Student: The target is a GIY-YIG domain-containing protein from Pseudomonadota.

Target sequence: MFRYVVYKITFPNGKIYVGKDEGAPGHSLRYFGSWDNALVEKDFTKTDLLDLTLRKQILFESDDKLEIRRKESEFIRILQSNDPAIGYNQTHRKRAAKSPLE

Starting nanobody, numbered sequentially: QVQLVESGGGLVQAGGSLRLSCAASESISSFDIAGWFRQAPGPEREFVATINLRSDRTYYRNSVKGRFTISRDNAKNTVYLQMNNMKPEDTAVYYCAADKDDYFSLLSGSLYWGQGTQVTVSS

Every structure and binding outcome here comes from a model, and none is measured.

Which binds more strongly, Y59H+L106K or the starting design?

Tutor: The starting design is predicted to be far stronger. Its Tyr59, in CDR2, rests against the target's Pro12, Asn13, Phe44 and Asp48, while its Leu106, in CDR3, meets the target's Gln80 and Ile86. The variant has no reliable pose. A smaller ring or a charge beside Ile86 could each be responsible.

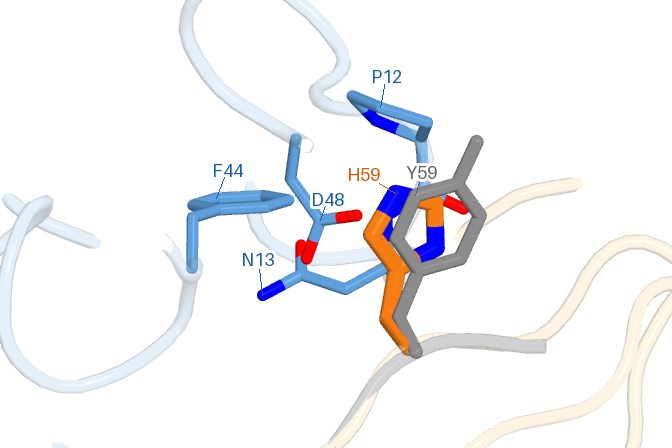
Y59H overlaid on the earlier pose near target Pro12, Asn13, Phe44 and Asp48, with the old side chain gray, the new orange and the target's residues blue. These views use one predicted model apiece and draw its polar contacts as dashes; some don't hold up in repeat predictions, and the text doesn't count them.

Student: Could you check whether F104N gives the target a stronger partner?

Tutor: No, a much weaker one is predicted. The binder's Phe104, in CDR3, lies against target Gly14, and their backbones share a hydrogen bond. With asparagine, no convincing complex emerges. Asparagine could make the same backbone bond, so the missing ring probably matters.

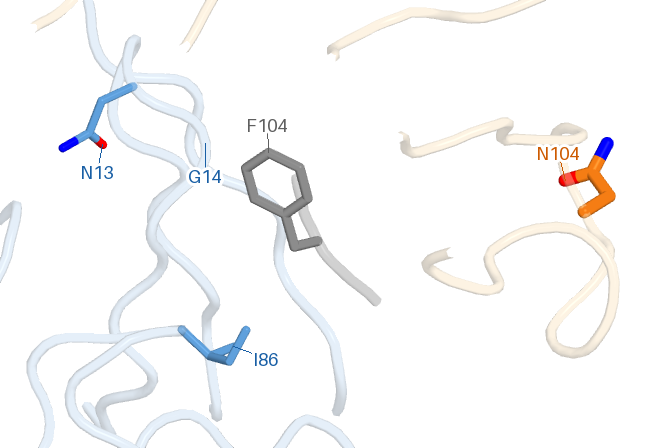
F104N overlaid on the earlier pose near target Asn13, Gly14 and Ile86.

Student: Does L106P show enhanced affinity?

Tutor: Yes, predicted affinity rises, and this becomes the current lead. Proline touches target Gln80 and Ile86 just as leucine does, so the contacts don't explain the gain. Its ring may hold CDR3 in a suitable shape.

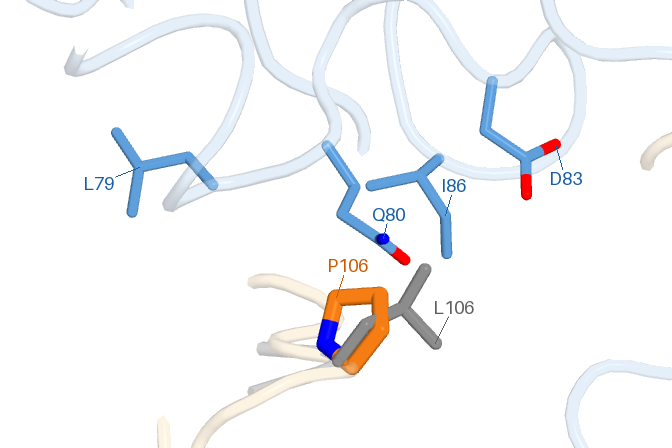
L106P with target Leu79, Gln80, Asp83 and Ile86.

Student: How does S105L rank against the current lead?

Tutor: Far below it in predicted binding. The binder's Ser105 has no lasting target contact, yet leucine leaves the pose unresolved. The larger side chain may crowd or reshape this stretch of CDR3.

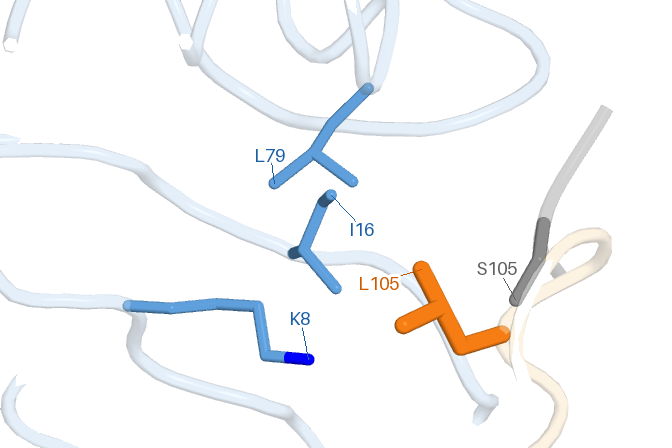
S105L with target Lys8, Ile16 and Leu79.

Student: Would I33L+G109P make a stronger partner?

Tutor: No, a weaker one, by prediction. In CDR1, Ile33 grazes target Pro12, Asn13 and Gly14, whereas leucine grazes only Gly14. Binder position 109, in CDR3, makes no steady contact either way. The binder's Pro106 trades target Ile86 for Leu79, and its framework Asn62 loses a hydrogen bond to the backbone of target Phe44. This trial can't separate the two changes.

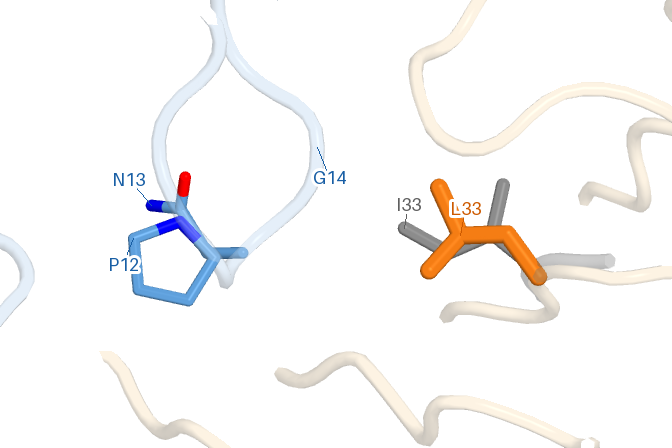
I33L with target Pro12, Asn13 and Gly14.

Student: Is affinity enhanced by T50I+P106I?

Tutor: No, it is predicted to fall sharply, with no dependable pose. The binder's Thr50, in CDR2, touches target Asn13 and hydrogen-bonds to its backbone. Isoleucine lacks the hydroxyl for that, and at binder position 106 it gives up proline's rigidity beside target Gln80 and Ile86. Either could hurt.

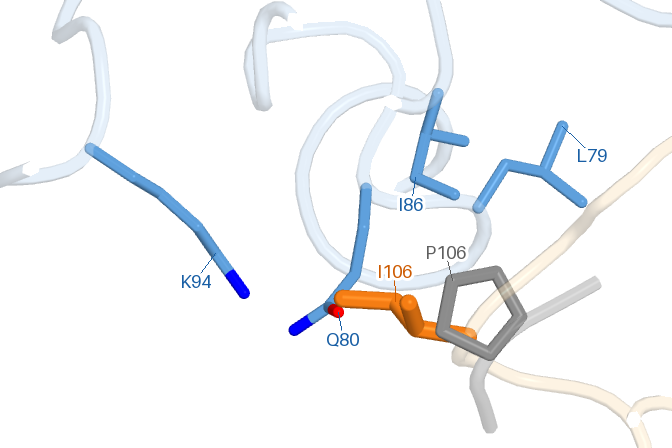
P106I overlaid on the earlier pose near target Leu79, Gln80 and Ile86.

Student: Which binds more strongly, I33Y+P106V or the current lead?

Tutor: The current lead, by a wide predicted margin. The variant finds no settled position. Tyrosine adds bulk where the binder's Ile33 skims target residues 12 to 14, and valine replaces the proline facing target Gln80 and Ile86. The blame can't be divided here.

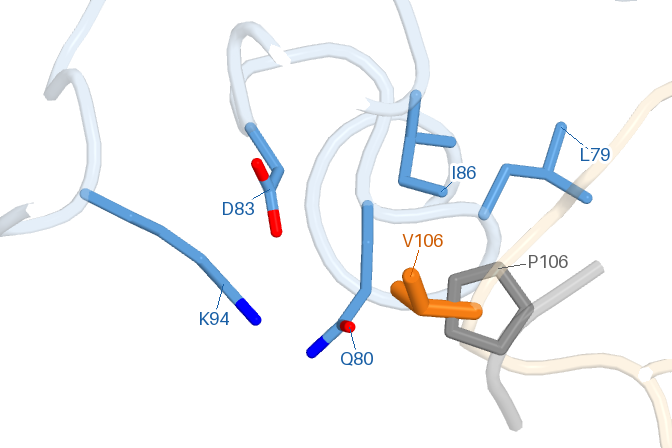
P106V overlaid on the earlier pose near target Leu79, Gln80 and Ile86.

Student: Does L107I give the target a stronger partner?

Tutor: No, an equivalent one is predicted, so the current lead stays. This CDR3 residue keeps target Ile78 and swaps Gln80 for Leu79. The binder's Asp101 gains a salt bridge to target Arg55, but its Asn62 and Phe104 each lose a hydrogen bond to the target's backbone. Gains and losses may cancel.

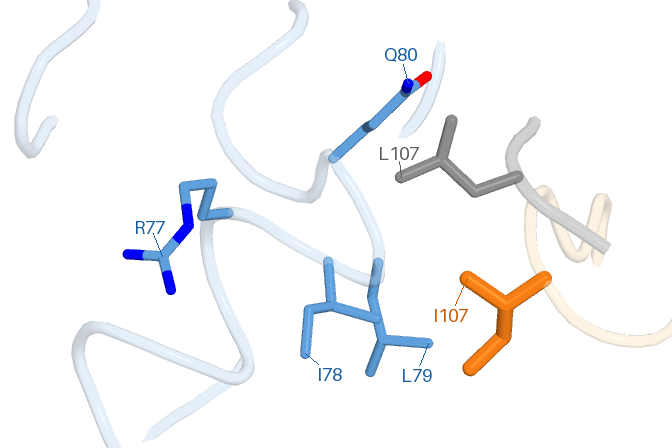
L107I with target Ile78, Leu79 and Gln80.

Student: Does Y59R enhance affinity?

Tutor: No, computed affinity is greatly diminished. Arginine might seem suited to target Asp48, but no trustworthy pose results. Tyrosine's ring against target Pro12 and Phe44 is probably hard to replace with a flexible, charged chain.

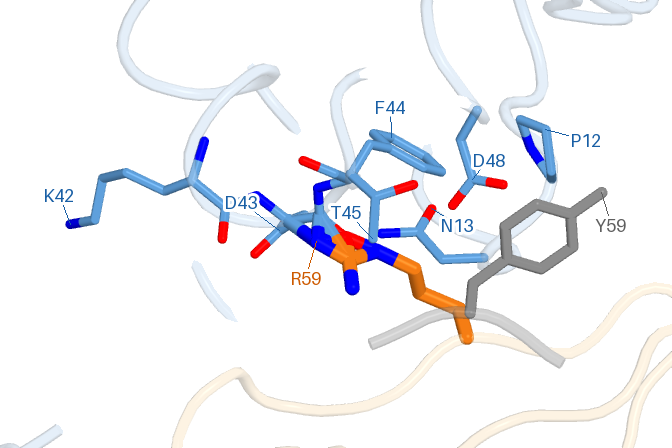
Y59R with target Pro12, Asn13, Phe44 and Asp48.

Student: Where does D102Q+F104N rank?

Tutor: Far behind the current lead in the predictions, without a clear pose. Neutral glutamine can't keep the salt bridge from the binder's Asp102, in CDR3, to target Arg55. But F104N alone is already very damaging in the starting design, so the bridge's worth remains unknown.

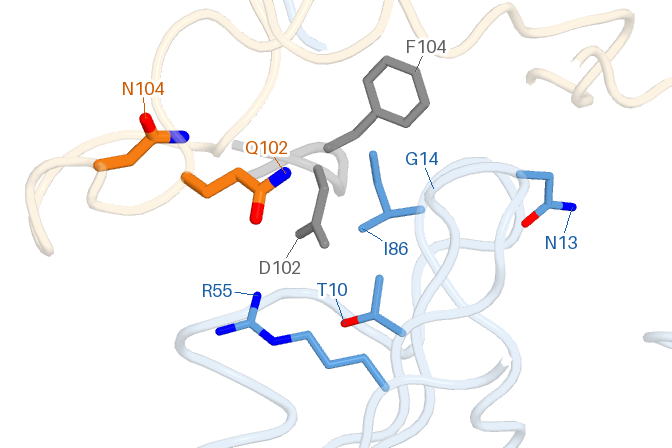
D102Q+F104N overlaid on the earlier pose near target Asn13, Gly14, Arg55 and Ile86.

Student: Could T50M+Y103G be a stronger partner?

Tutor: No, it is modelled as far weaker, with an uncertain pose. The binder's Tyr103, in CDR3, lies across target Lys8, Gly14 and Ile16 and hydrogen-bonds to Lys8. Glycine removes that whole side chain, while methionine removes Thr50's hydroxyl beside target Asn13. Both are plausible causes.

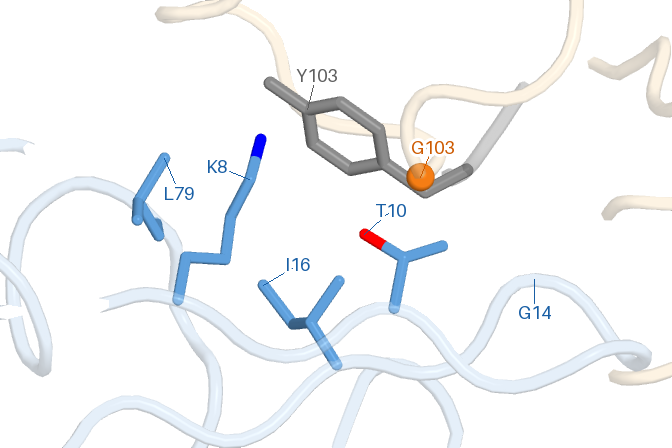
Y103G with target Lys8, Gly14 and Ile16.

Student: Does Y103R show enhanced affinity?

Tutor: No, a steep drop is predicted, and no stable placement is found. Arginine would bring positive charge toward target Lys8 and probably cover Ile16 less well than an aromatic ring does.

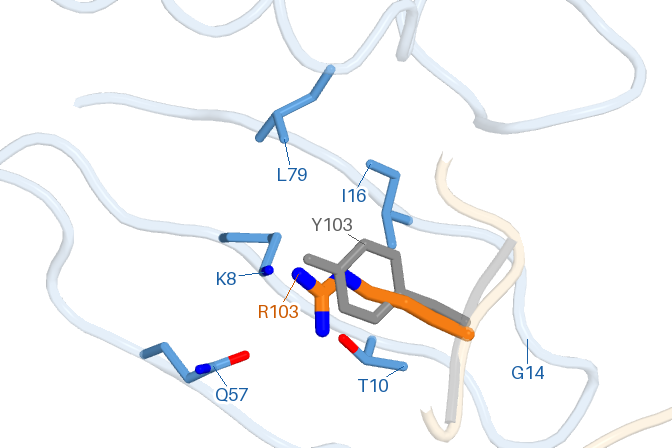
Y103R with target Lys8, Gly14 and Ile16.

Student: How does I33Y alone compare with the current lead?

Tutor: It is predicted to bind far more weakly, with no credible pose. Although Ile33 only brushes the target's Pro12 to Gly14 turn, there may be no room for a ring. This change could account for the I33Y+P106V result, leaving valine's effect open.

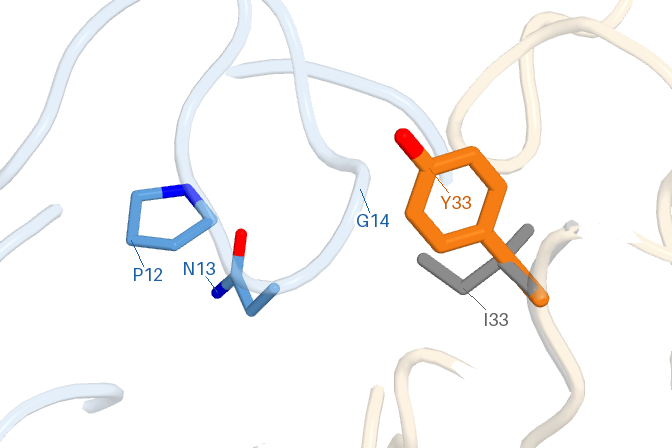
I33Y overlaid on the earlier pose near target Pro12, Asn13 and Gly14.

Student: Does I33L+F104W give the target a stronger partner?

Tutor: Yes, a stronger one is predicted, and it becomes the current lead. The binder's Trp104 keeps the Gly14 contacts, reaches target Lys15 and Ile86, and adds a hydrogen bond to the backbone of target Asn13, plausibly through its ring NH. Leu33 just grazes target Gly14. The gain comes even though the binder's Tyr103 loses its hydrogen bond to target Lys8 and its Arg61 nears the like charge of target Lys42. Tryptophan looks the likelier contributor, but isn't tested alone.

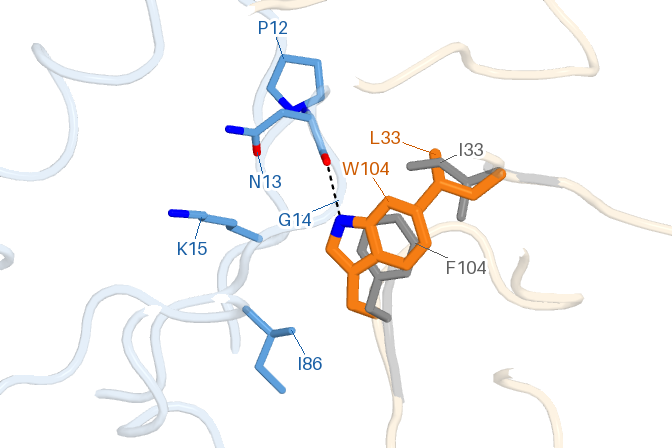
I33L+F104W with target Asn13, Gly14, Lys15 and Ile86.

Student: Is affinity enhanced with Y59K?

Tutor: No, predicted affinity is diminished. Lysine forms a salt bridge with target Asp48 and still touches Pro12 and Phe44, but loses Asn13. The binder's Asn62 also loses its hydrogen bond to the backbone of target Glu41. As with arginine, charge seems a poor substitute for the ring.

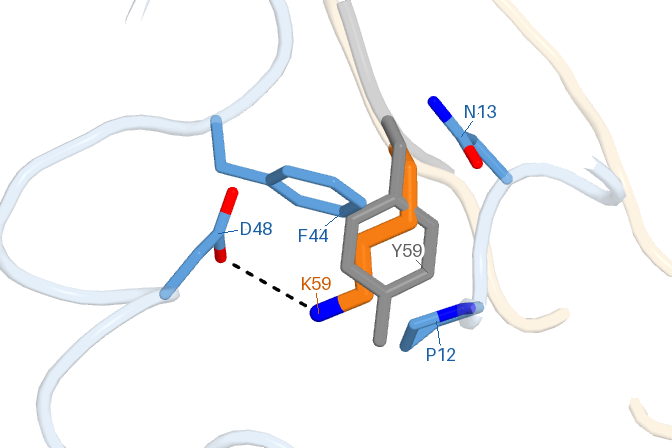
Y59K with target Pro12, Asn13, Phe44 and Asp48.

Student: Which binds more strongly, S55N+D101G or the current lead?

Tutor: The variant appears stronger in the predictions and takes over. Neither binder position, 55 in CDR2 or 101 in CDR3, holds a steady target contact before or after. The binder's Pro106 and Leu107 both gain target Leu79, losing Ile86 and Gln80 respectively. Glycine may let CDR3 resettle, but neither change can be credited alone.

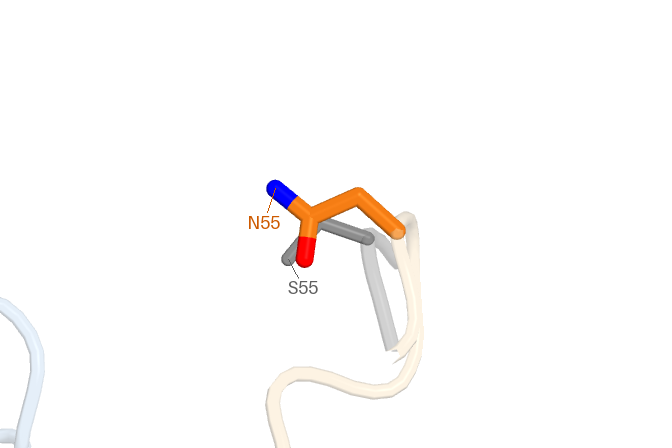
S55N, with no target residue close enough to be drawn.

Student: Which design is best overall?

Tutor: The one carrying I33L+S55N+D101G+F104W+L106P. It is predicted to bind far better than the starting design, with moderate confidence in its interface.

Its sequence: QVQLVESGGGLVQAGGSLRLSCAASESISSFDLAGWFRQAPGPEREFVATINLRNDRTYYRNSVKGRFTISRDNAKNTVYLQMNNMKPEDTAVYYCAADKGDYWSPLSGSLYWGQGTQVTVSS

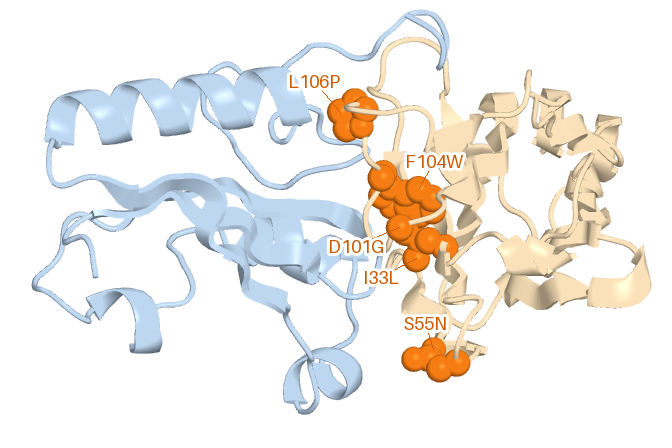
The final complex, with the target pale blue, the binder pale orange and side chains that differ from the start as orange spheres.

Student: What does this target want from a binder?

Tutor: The predictions favor aromatic rings around the target's Pro12 to Ile16 stretch: binder Tyr59 against Pro12 and Phe44, Tyr103 across Lys8 and Ile16, and Trp104 over Gly14. They favor proline at binder position 106, and leucine or isoleucine at 107, against the target's Ile78 to Gln80.

The best design also keeps Thr50 on target Asn13 and Asp102 paired with target Arg55, though neither is changed alone. Its untested framework contacts include Phe47 on target Lys15, Arg61 paired with target Asp43, and Asn62 bonding to the backbone of target residues 41 to 45.

The predictions argue against positive charge at binder positions 59 and 103, a small polar residue at 104, and added bulk such as tyrosine at 33 or leucine at 105, even though those two positions have little contact with the target.